# Fv mutations against the gamma subunit of dissimilatory sulfite reductase

An arginine on a helix of the target, the gamma subunit of dissimilatory-type sulfite reductase, stood out at this site: both chains of the starting antibody Fv reached it, VH with two leucines and VL with an aspartate.

Target sequence: MAEIVVGDRHIPLDEDGFLEDASMWDVEVANFLAKTEEVELTDEHWEIINYLRKYYEDFNVAPPVRRMVKDSHRDLQTIYALFPSGPGKGACKIAGLPKPTGCV

Starting Fv: VH: EVQLVQSGAEVKKPGESLKISCKGSGYTFTYYLIGWVRQMPGKGLEWMGIIIPADSDTRYSPSFQGQVTISADKSITTAYLQWSSLKASDTAMYYCARLPLTKSPDDVLLWGQGTLVTVSS VL: DIVMTQTPLSSPVTLGQPASISCRSSQSVQYSSGIIDLSWLQQRPGQPPRLLIYEGSNRASGVPDRFSGSGAGTDFTLKISRVEAEDVGVYYCMQDMTDNFTFGGGTKVEIK

Computed backbone of the complex, before any changes:
């Protein structure tokens, strides 16, 4: 998709469905993106989303998957249960982080 | 016993394709990530890239992007490193590694035994 | 990329004497929280690499206490208090703070 419409806002996405402009992210955008993956965001999802956004604010990169596992106190299986498309295409996308590139 | 067992040494000619393997055993393969490391003769270690076998999400070091393909088949707990057309400069030892993911002291960086690839005329 | 620079390149050591290996990164590998994403690896002749130290100073399971890691920010040191014959090999520092892991160039430890 090149763009989504959330309320009256036109929000650009890249070819893989990631936000091009992280400043346009909010709770409505997160819920919209989650629905496109048939995910309803619970408190447990929000713990991971908030972790990802805090990490990105601090380091200007997405965390490596093994850092996410350690810091969230959740194994990889649990992360896939919460985000079926995985930590990158699922969790990072819904959290409004840019498309992960390079090594984890 | 937890281990990574790599496929045997290869002697190839430039232009040939190659796929080497790394089989994980003694643990749940989809719970961990697998990385690949190159060591050219007499040289240091170079990170090539990583795969998450659970969904085949793959990330390459910039130096190796477009140069190799990393893949996995979780049904046989095996990761792969693959070249479509080998060059003499691909002569090296290749290691797979399982990355630590949990807080357990037993969850350490684990290395395969290595696969020597020799590419010569 | 974060460039990791090791010194010395070679460290010939008398058996039973200490060895010290330095690693400098081009950018901090330490978070504001204090966490350090720096590891030390040992590669004995003819063997795959082995993890010695993780997070700057923590010894991996089964690593003798003669190995110690220290440092902060961009400057890190691996020390072997008394070098034994089995410690011969090449030692690498490694950072995993970013998505692109990088290694130091290696330091060869050998008995003179």
């Amino acid at each position: 998709m090149a763009e989504i419409v959330v309320g009256d806002r036109h929000i650009p996405l890249d070819e893989d469905g990631f936000l091009e402009d992280a400043s346009m992210w909010d709770v409505e955008v997160a819920n919209f993106l989650a629905k496109t993956e048939e995910v309803e965001l619970t408190d447990e999802h929000w713990e991971i989303i908030n972790y990802l956004r805090k990490y990105y604010e601090d380091f200007n990169v997405a965390p490596p998957v093994r850092r996410m596992v350690k810091d969230s106190h959740r194994d990889l299986q649990t992360i896939y249960a919460l985000f079926p498309s995985g930590p990158g295409k699922g969790a990072c996308k819904i959290a409004g982080l840019p498309k992960p590139t390079g090594c984890v | 016993e937890v281990q990574l067992v790599q496929s045997g040494a290869e002697v190839k000619k430039p232009g040939e394709s190659l796929k080497i393997s790394c089989k994980g055993s003694g643990y749940t393969f989809t719970y961990y990530l697998i990385g690949w490391v190159r060591q050219m003769p007499g040289k240091g270690l170079e990170w090539m890239g990583i795969i998450i076998p659970a969904d085949s999400d793959t990330r390459y070091s910039p130096s190796f992007q477009g140069q190799v393909t990393i893949s996995a088949d979780k049904s046989i707990t095996t990761a792969y490193l693959q070249w479509s057309s080998l060059k003499a400069s691909d002569t090296a030892m290749y290691y797979c590694a399982r990355l630590p993911l949990t807080k357990s002291p037993d969850d350490v960086l684990l290395w395969g035994q290595g696969t020597l690839v020799t590419v010569s005329s | 990329d974060i460039v990791m620079t090791q010194t010395p390149l070679s460290s010939p050591v008398t058996l039973g004497q200490p060895a010290s290996i330095s690693c400098r990164s081009s950018q901090s590998v330490q978070y504001s929280s204090g966490i350090i994403d720096l590891s030390w690896l040992q590669q004995r002749p003819g063997q795959p690499p082995r993890l010695l130290i993780y997070e700057g100073s923590n010894r991996a399971s089964g690593v003798p206490d003669r190995f110690s890691g220290s440092g902060a920010g961009t400057d890190f040191t691996l020390k072997i208090s008394r070098v034994e014959a089995e410690d011969v090999g090449v030692y690498y520092c490694m950072q995993d703070m970013t998505d692109n892991f990088t290694f130091g160039g290696g330091t060869k430890v050998e008995i003179k």

All structures and outcomes here were computed, and binding was never measured. Binder residues are marked VH or VL and numbered sequentially along each chain, while unmarked residues are the target's. Each mutant was built on and compared with the current lead, initially the starting Fv.

## VL D37S

VL D37S left predicted binding about level. In CDR-L1, the aspartate's salt bridge to Arg67 became a hydrogen bond from serine, suggesting that a neutral polar partner was enough. The mutation was not kept.

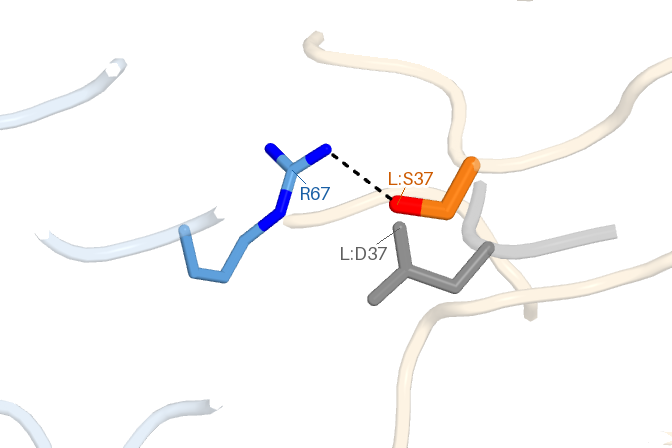
VL D37S beside Arg67, with the old side chain gray, the new one orange and target residues blue. The close-ups each come from a single predicted structure, whose polar contacts are dashed; only those that persist from model to model count as bonds in the text.

## VL D37K

VL D37K brought a large predicted loss. No reliable pose emerged, but replacing Arg67's salt-bridge partner with another positive charge probably caused repulsion.

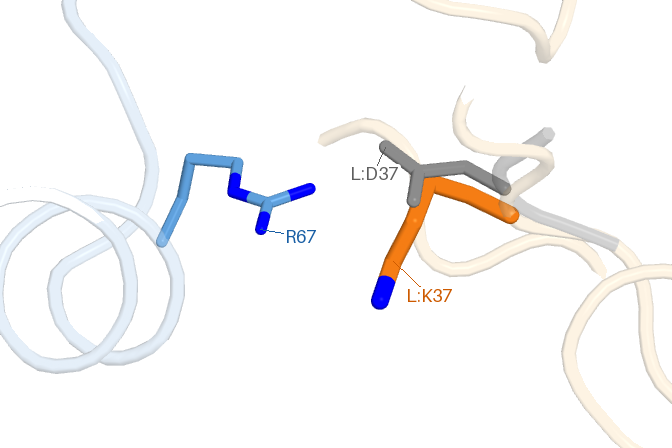
VL D37K with Arg67.

## VH L33F

VH L33F made little predicted difference and was set aside. This CDR-H1 leucine had rested against Val65, and phenylalanine also reached Arg66 and Leu76, while VH Arg59 gained a hydrogen bond to the Val104 backbone. The extra contact brought no evident benefit.

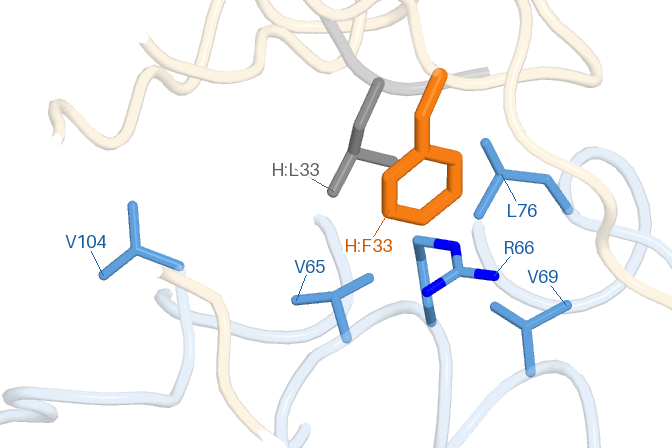
VH L33F among Val65, Arg66, Val69, Leu76 and Val104.

## VH I52R

The VH I52R mutant was expected to be a much weaker binder. The CDR-H2 isoleucine had packed against Val65 and Tyr80, a nonpolar surface that plausibly disfavored a long, charged side chain. The mutant could not be placed with confidence.

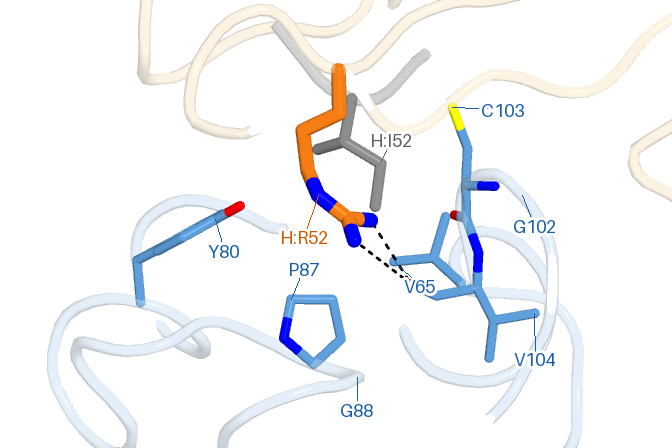
VH I52R with nearby residues including Val65, Tyr80 and Pro87.

## VH I52Y

With VH I52Y, the predicted loss was also large. The pose was again uncertain, so it was only an inference that a bulky ring fitted poorly where isoleucine had met Val65 and Tyr80.

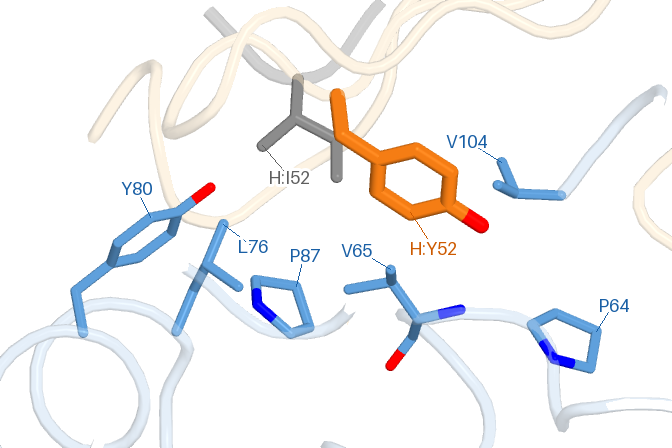
VH I52Y overlaid on the current lead's pose, near Val65, Tyr80 and Pro87.

## VL D37R and VL F101W

Pairing VL D37R with VL F101W produced a large predicted loss. The aspartate had bridged to Arg67 and the CDR-L3 phenylalanine had grazed Arg66, but the mutant gave no dependable pose. Repulsion would agree with the lysine result, although tryptophan's bulk could have contributed.

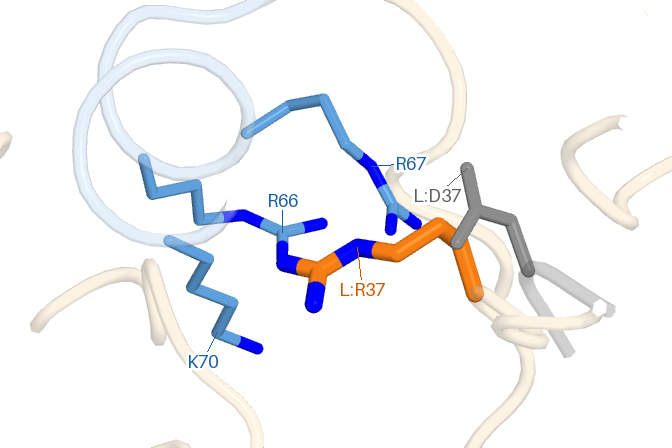
VL D37R overlaid on the current lead's pose, with Arg66, Arg67 and Lys70.

## VH Y32S

VH Y32S gave a large predicted gain, and this mutant became the current lead. Both tyrosine and serine only brushed Leu76, and the contact changes lay next door in CDR-H1. VH Tyr31 lost its hydrogen bond to Gln77 but settled against Leu76 and Tyr80, while VH Leu33 reached Arg66. Removing the ring may have let these neighbors pack more closely.

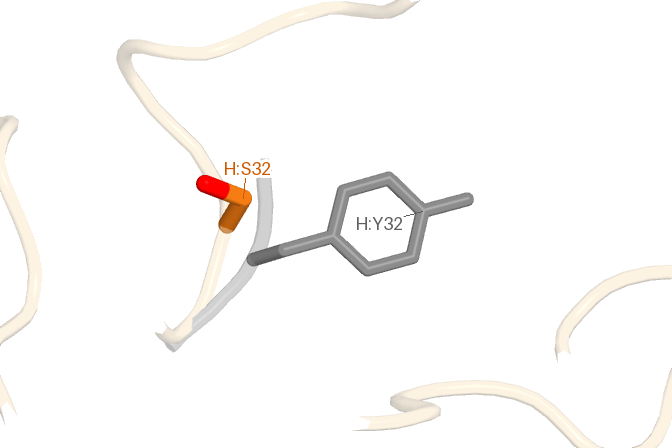
VH Y32S, with no target residue near enough to show.

## VH L33I and VH I52N

Together, VH L33I and VH I52N caused a large predicted loss. VH Ile33 gave up the leucine's contacts with Val65 and Arg66 and scarcely reached Val104. VH Asn52 offered a hydrogen bond to Tyr80 in place of packing against Val65, Tyr80 and Pro87. Lost nonpolar contact was the likely cause, though neither mutation was tested alone.

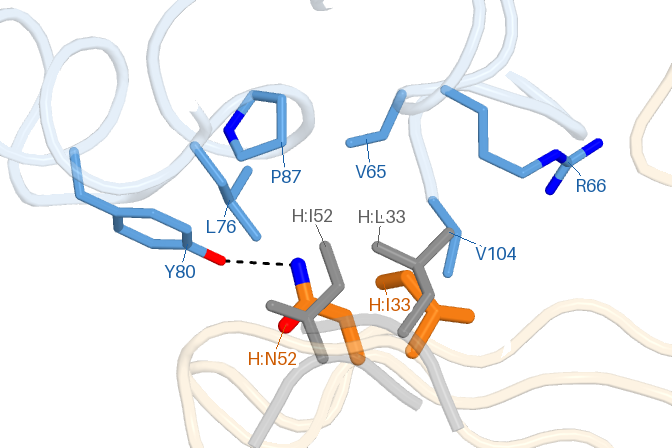
VH I52N and VH L33I near Val65, Arg66, Tyr80 and Pro87.

## VH D55T and VH R59Y

The mutant with VH D55T and VH R59Y was expected to be a weaker binder. In CDR-H2, threonine preserved the aspartate's hydrogen bond and packing with Tyr80. Tyrosine kept the arginine's contacts with Pro100 and Cys103, adding Val65 and a hydrogen bond to the Gly88 backbone. Elsewhere, VH Asp57 engaged Tyr80, but VH Ala54 left it and VH Leu101 left Leu76. These mixed changes did not clearly explain the loss.

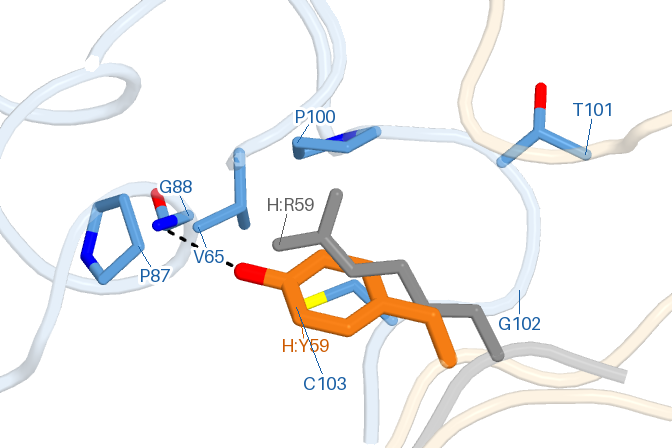
VH R59Y with residues including Val65, Gly88, Pro100 and Cys103.

## VL D96G

Predicted binding held roughly steady with VL D96G, which was not retained. Glycine in CDR-L3 kept the backbone hydrogen bond to Arg66 but lost the aspartate's salt bridge and packing. VL Asp37 formed its own bridge to Arg66, possibly compensating.

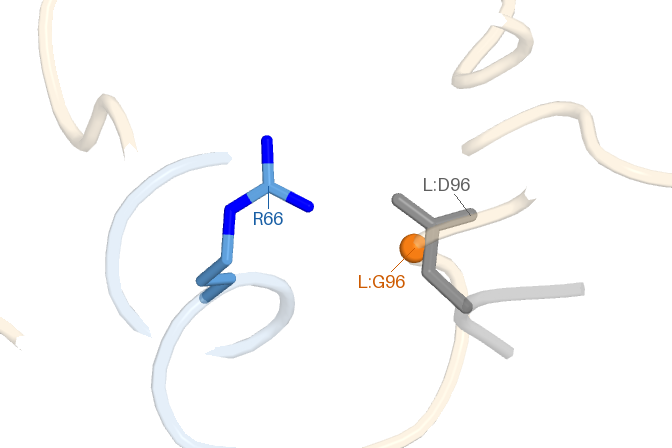
VL D96G beside Arg66.

## VL Y31F and VL I35P

VL Y31F plus VL I35P was predicted to be about neutral, so the current lead stayed. In CDR-L1, phenylalanine lost the hydrogen bond to Tyr55 but still lay against Tyr55, Phe59 and Arg67. Proline, like isoleucine, only skimmed Arg67. The ring of VL Tyr31 seemed to matter more than its hydroxyl.

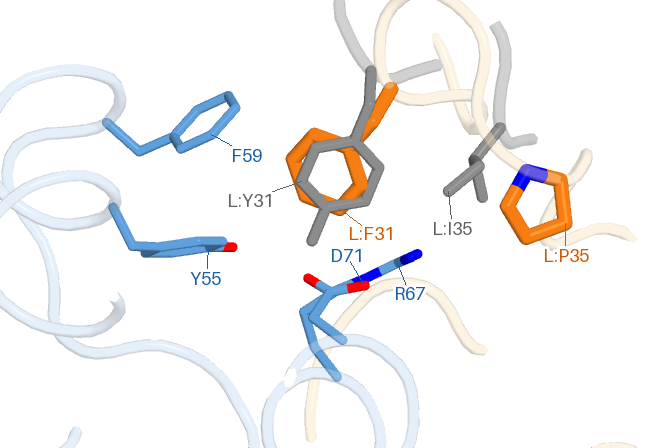
VL Y31F and VL I35P with Tyr55, Phe59, Arg67 and Asp71.

## VH L101D and VL D96E

Combining VH L101D and VL D96E yielded no clear predicted gain or loss, and neither was kept. The CDR-H3 leucine's packing against Arg66, Val69 and Leu76 gave way to glancing contacts, and VL Glu96 did not reproduce the bonds to Arg66. VH Lys103 shifted from Lys70 to His73. The contacts left this tolerance unexplained.

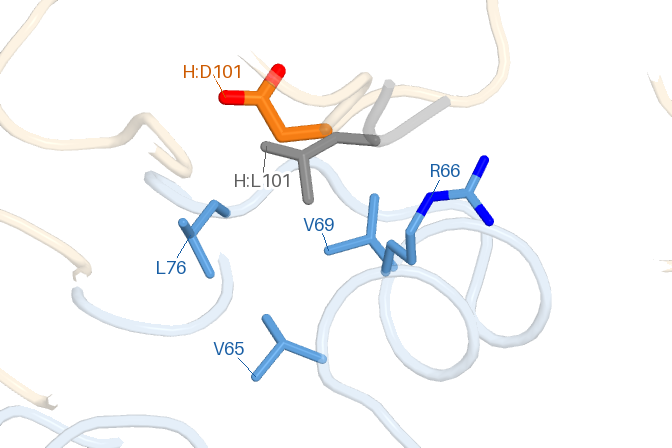
VH L101D with Val65, Arg66, Val69 and Leu76.

## VH D57L and VL Y31E

A predicted loss followed VH D57L with VL Y31E. The CDR-H2 leucine packed against Val104, whereas aspartate had hardly met the target. VL Glu31 formed a salt bridge to Arg67 but lost Tyr55 and Phe59 and sat near the negative Asp71. Those costs may have outweighed the bridge, though the two mutations were not separated.

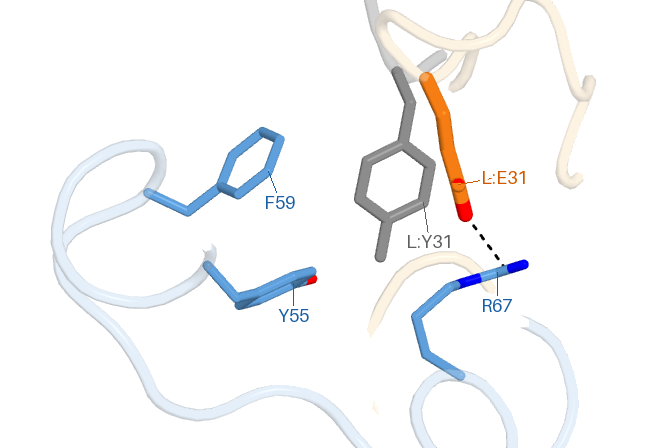
VL Y31E with Tyr55, Phe59 and Arg67.

## VH Y31G and VH L33G

VH Y31G with VH L33G was expected to make a far weaker binder. The tyrosine had covered Leu76, Gln77 and Tyr80, and the leucine Val65 and Arg66. Neither glycine held a lasting contact, and the pose changed. Both lost packing and a more flexible CDR-H1 were plausible causes.

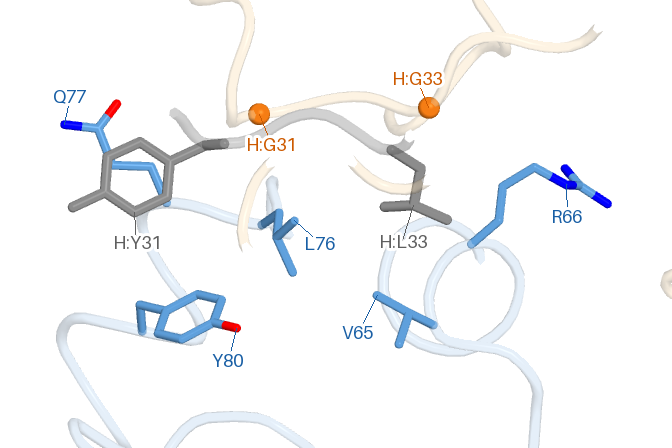
VH Y31G and VH L33G with Val65, Arg66, Leu76, Gln77 and Tyr80.

## VL Y31R

VL Y31R came out as a predicted loss. Arginine still touched Arg67, but it gave up Tyr55 and Phe59 and put positive charge near Arg67 and Lys70. As with glutamate, the missing aromatic contacts offered a likely explanation.

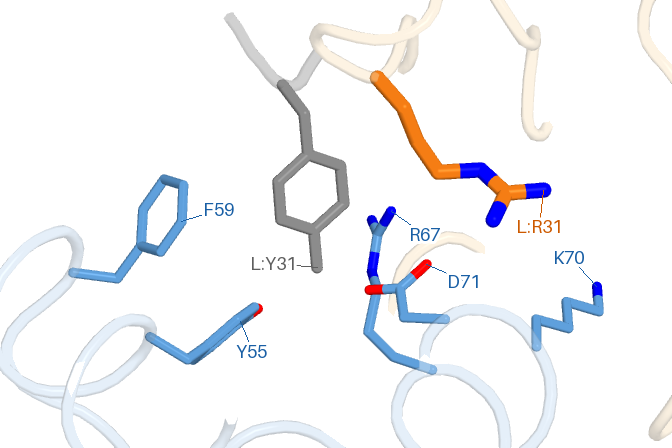
VL Y31R among Tyr55, Phe59, Arg67, Lys70 and Asp71.

## VH L99Y and VH T102E

The CDR-H3 mutations VH L99Y and VH T102E were expected to weaken binding. Tyrosine only grazed Arg66, where leucine had packed, and glutamate stayed as marginal to Lys70 as threonine had been, forming no salt bridge. VH Arg59 also lost Pro100 and Cys103. Either mutation could have been responsible.

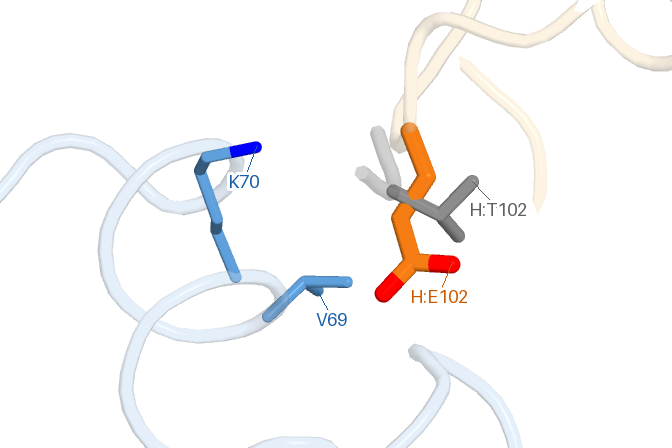
VH T102E with Val69 and Lys70.

## VH I50L and VL F101I

VH I50L with VL F101I delivered a predicted gain, and both joined the current lead. In CDR-H2, leucine lightly touched Arg66, whereas isoleucine had made no consistent target contact. VL Ile101 packed against Arg66, as phenylalanine had in the preceding lead. VL Thr98 gained a backbone hydrogen bond to Arg66, while VH Leu33 and VH Leu99 stopped packing against it. A better fit around this arginine may have helped, but neither mutation could be credited alone.

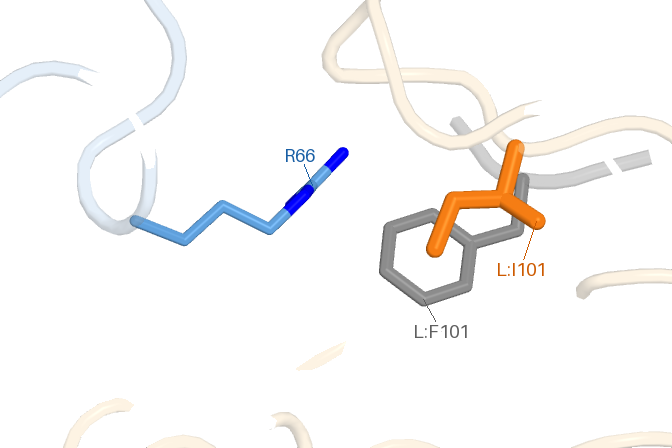
VL F101I beside Arg66.

## VH S32R

VH S32R left the prediction essentially unchanged and was not adopted. Serine had brushed Leu76, and arginine made no stable target contact. VH Leu99 regained its packing against Arg66 as VL Ile101 lost its own. Since a long side chain was tolerated, the earlier gain probably owed more to removing tyrosine than to serine's small size.

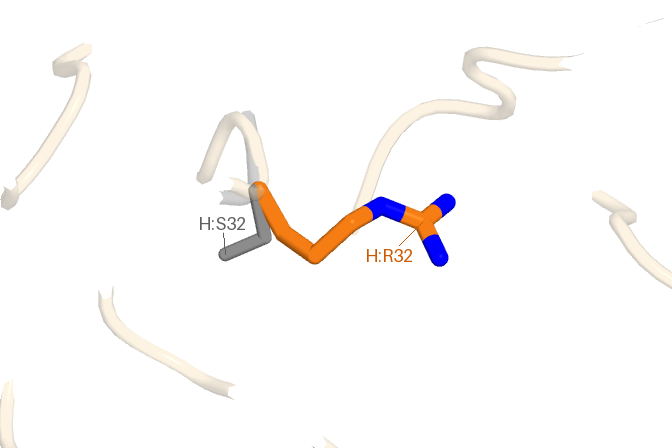
VH S32R, with no target residue within drawing range.

## The Fv with VH Y32S, VH I50L and VL F101I

The best design overall carried these three mutations. It had a confidently modelled interface and was expected to be a much stronger binder than the starting Fv.

Final Fv: VH: EVQLVQSGAEVKKPGESLKISCKGSGYTFTYSLIGWVRQMPGKGLEWMGLIIPADSDTRYSPSFQGQVTISADKSITTAYLQWSSLKASDTAMYYCARLPLTKSPDDVLLWGQGTLVTVSS VL: DIVMTQTPLSSPVTLGQPASISCRSSQSVQYSSGIIDLSWLQQRPGQPPRLLIYEGSNRASGVPDRFSGSGAGTDFTLKISRVEAEDVGVYYCMQDMTDNITFGGGTKVEIK

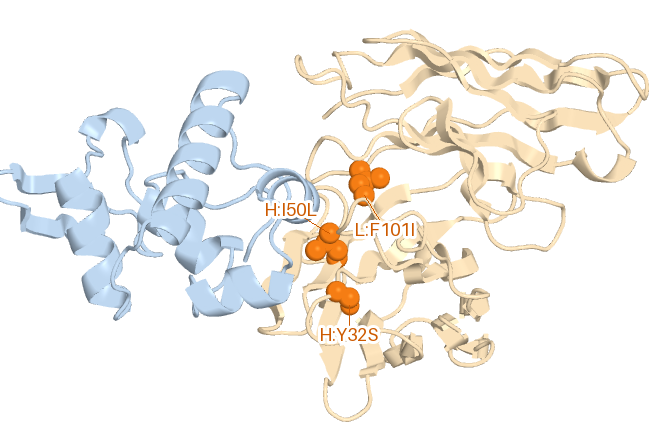
The whole final complex, with the target pale blue, the binder pale orange and side chains that differ from the start as orange spheres.

## What the predictions favored

The predictions favored nonpolar cover over Val65, Leu76 and Tyr80, supplied by the ring of VH Tyr31, leucine or phenylalanine at VH 33, and isoleucine at VH 52. Serine or arginine suited VH 32 better than tyrosine. Against Tyr55, Phe59 and Arg67, they preferred an aromatic ring at VL 31, with aspartate or serine at VL 37 as a polar partner for Arg67.

Around Arg66, the favored arrangement combined CDR-L3 backbone hydrogen bonds with the aliphatic pair VH Leu50 and VL Ile101, while the VL Asp96 salt bridge appeared dispensable.

The choices to avoid were positive charge at VL 37, either charge at VL 31, bulky or polar replacements at VH 52, and glycines at both VH 31 and VH 33, although some of these warnings rested on paired mutations.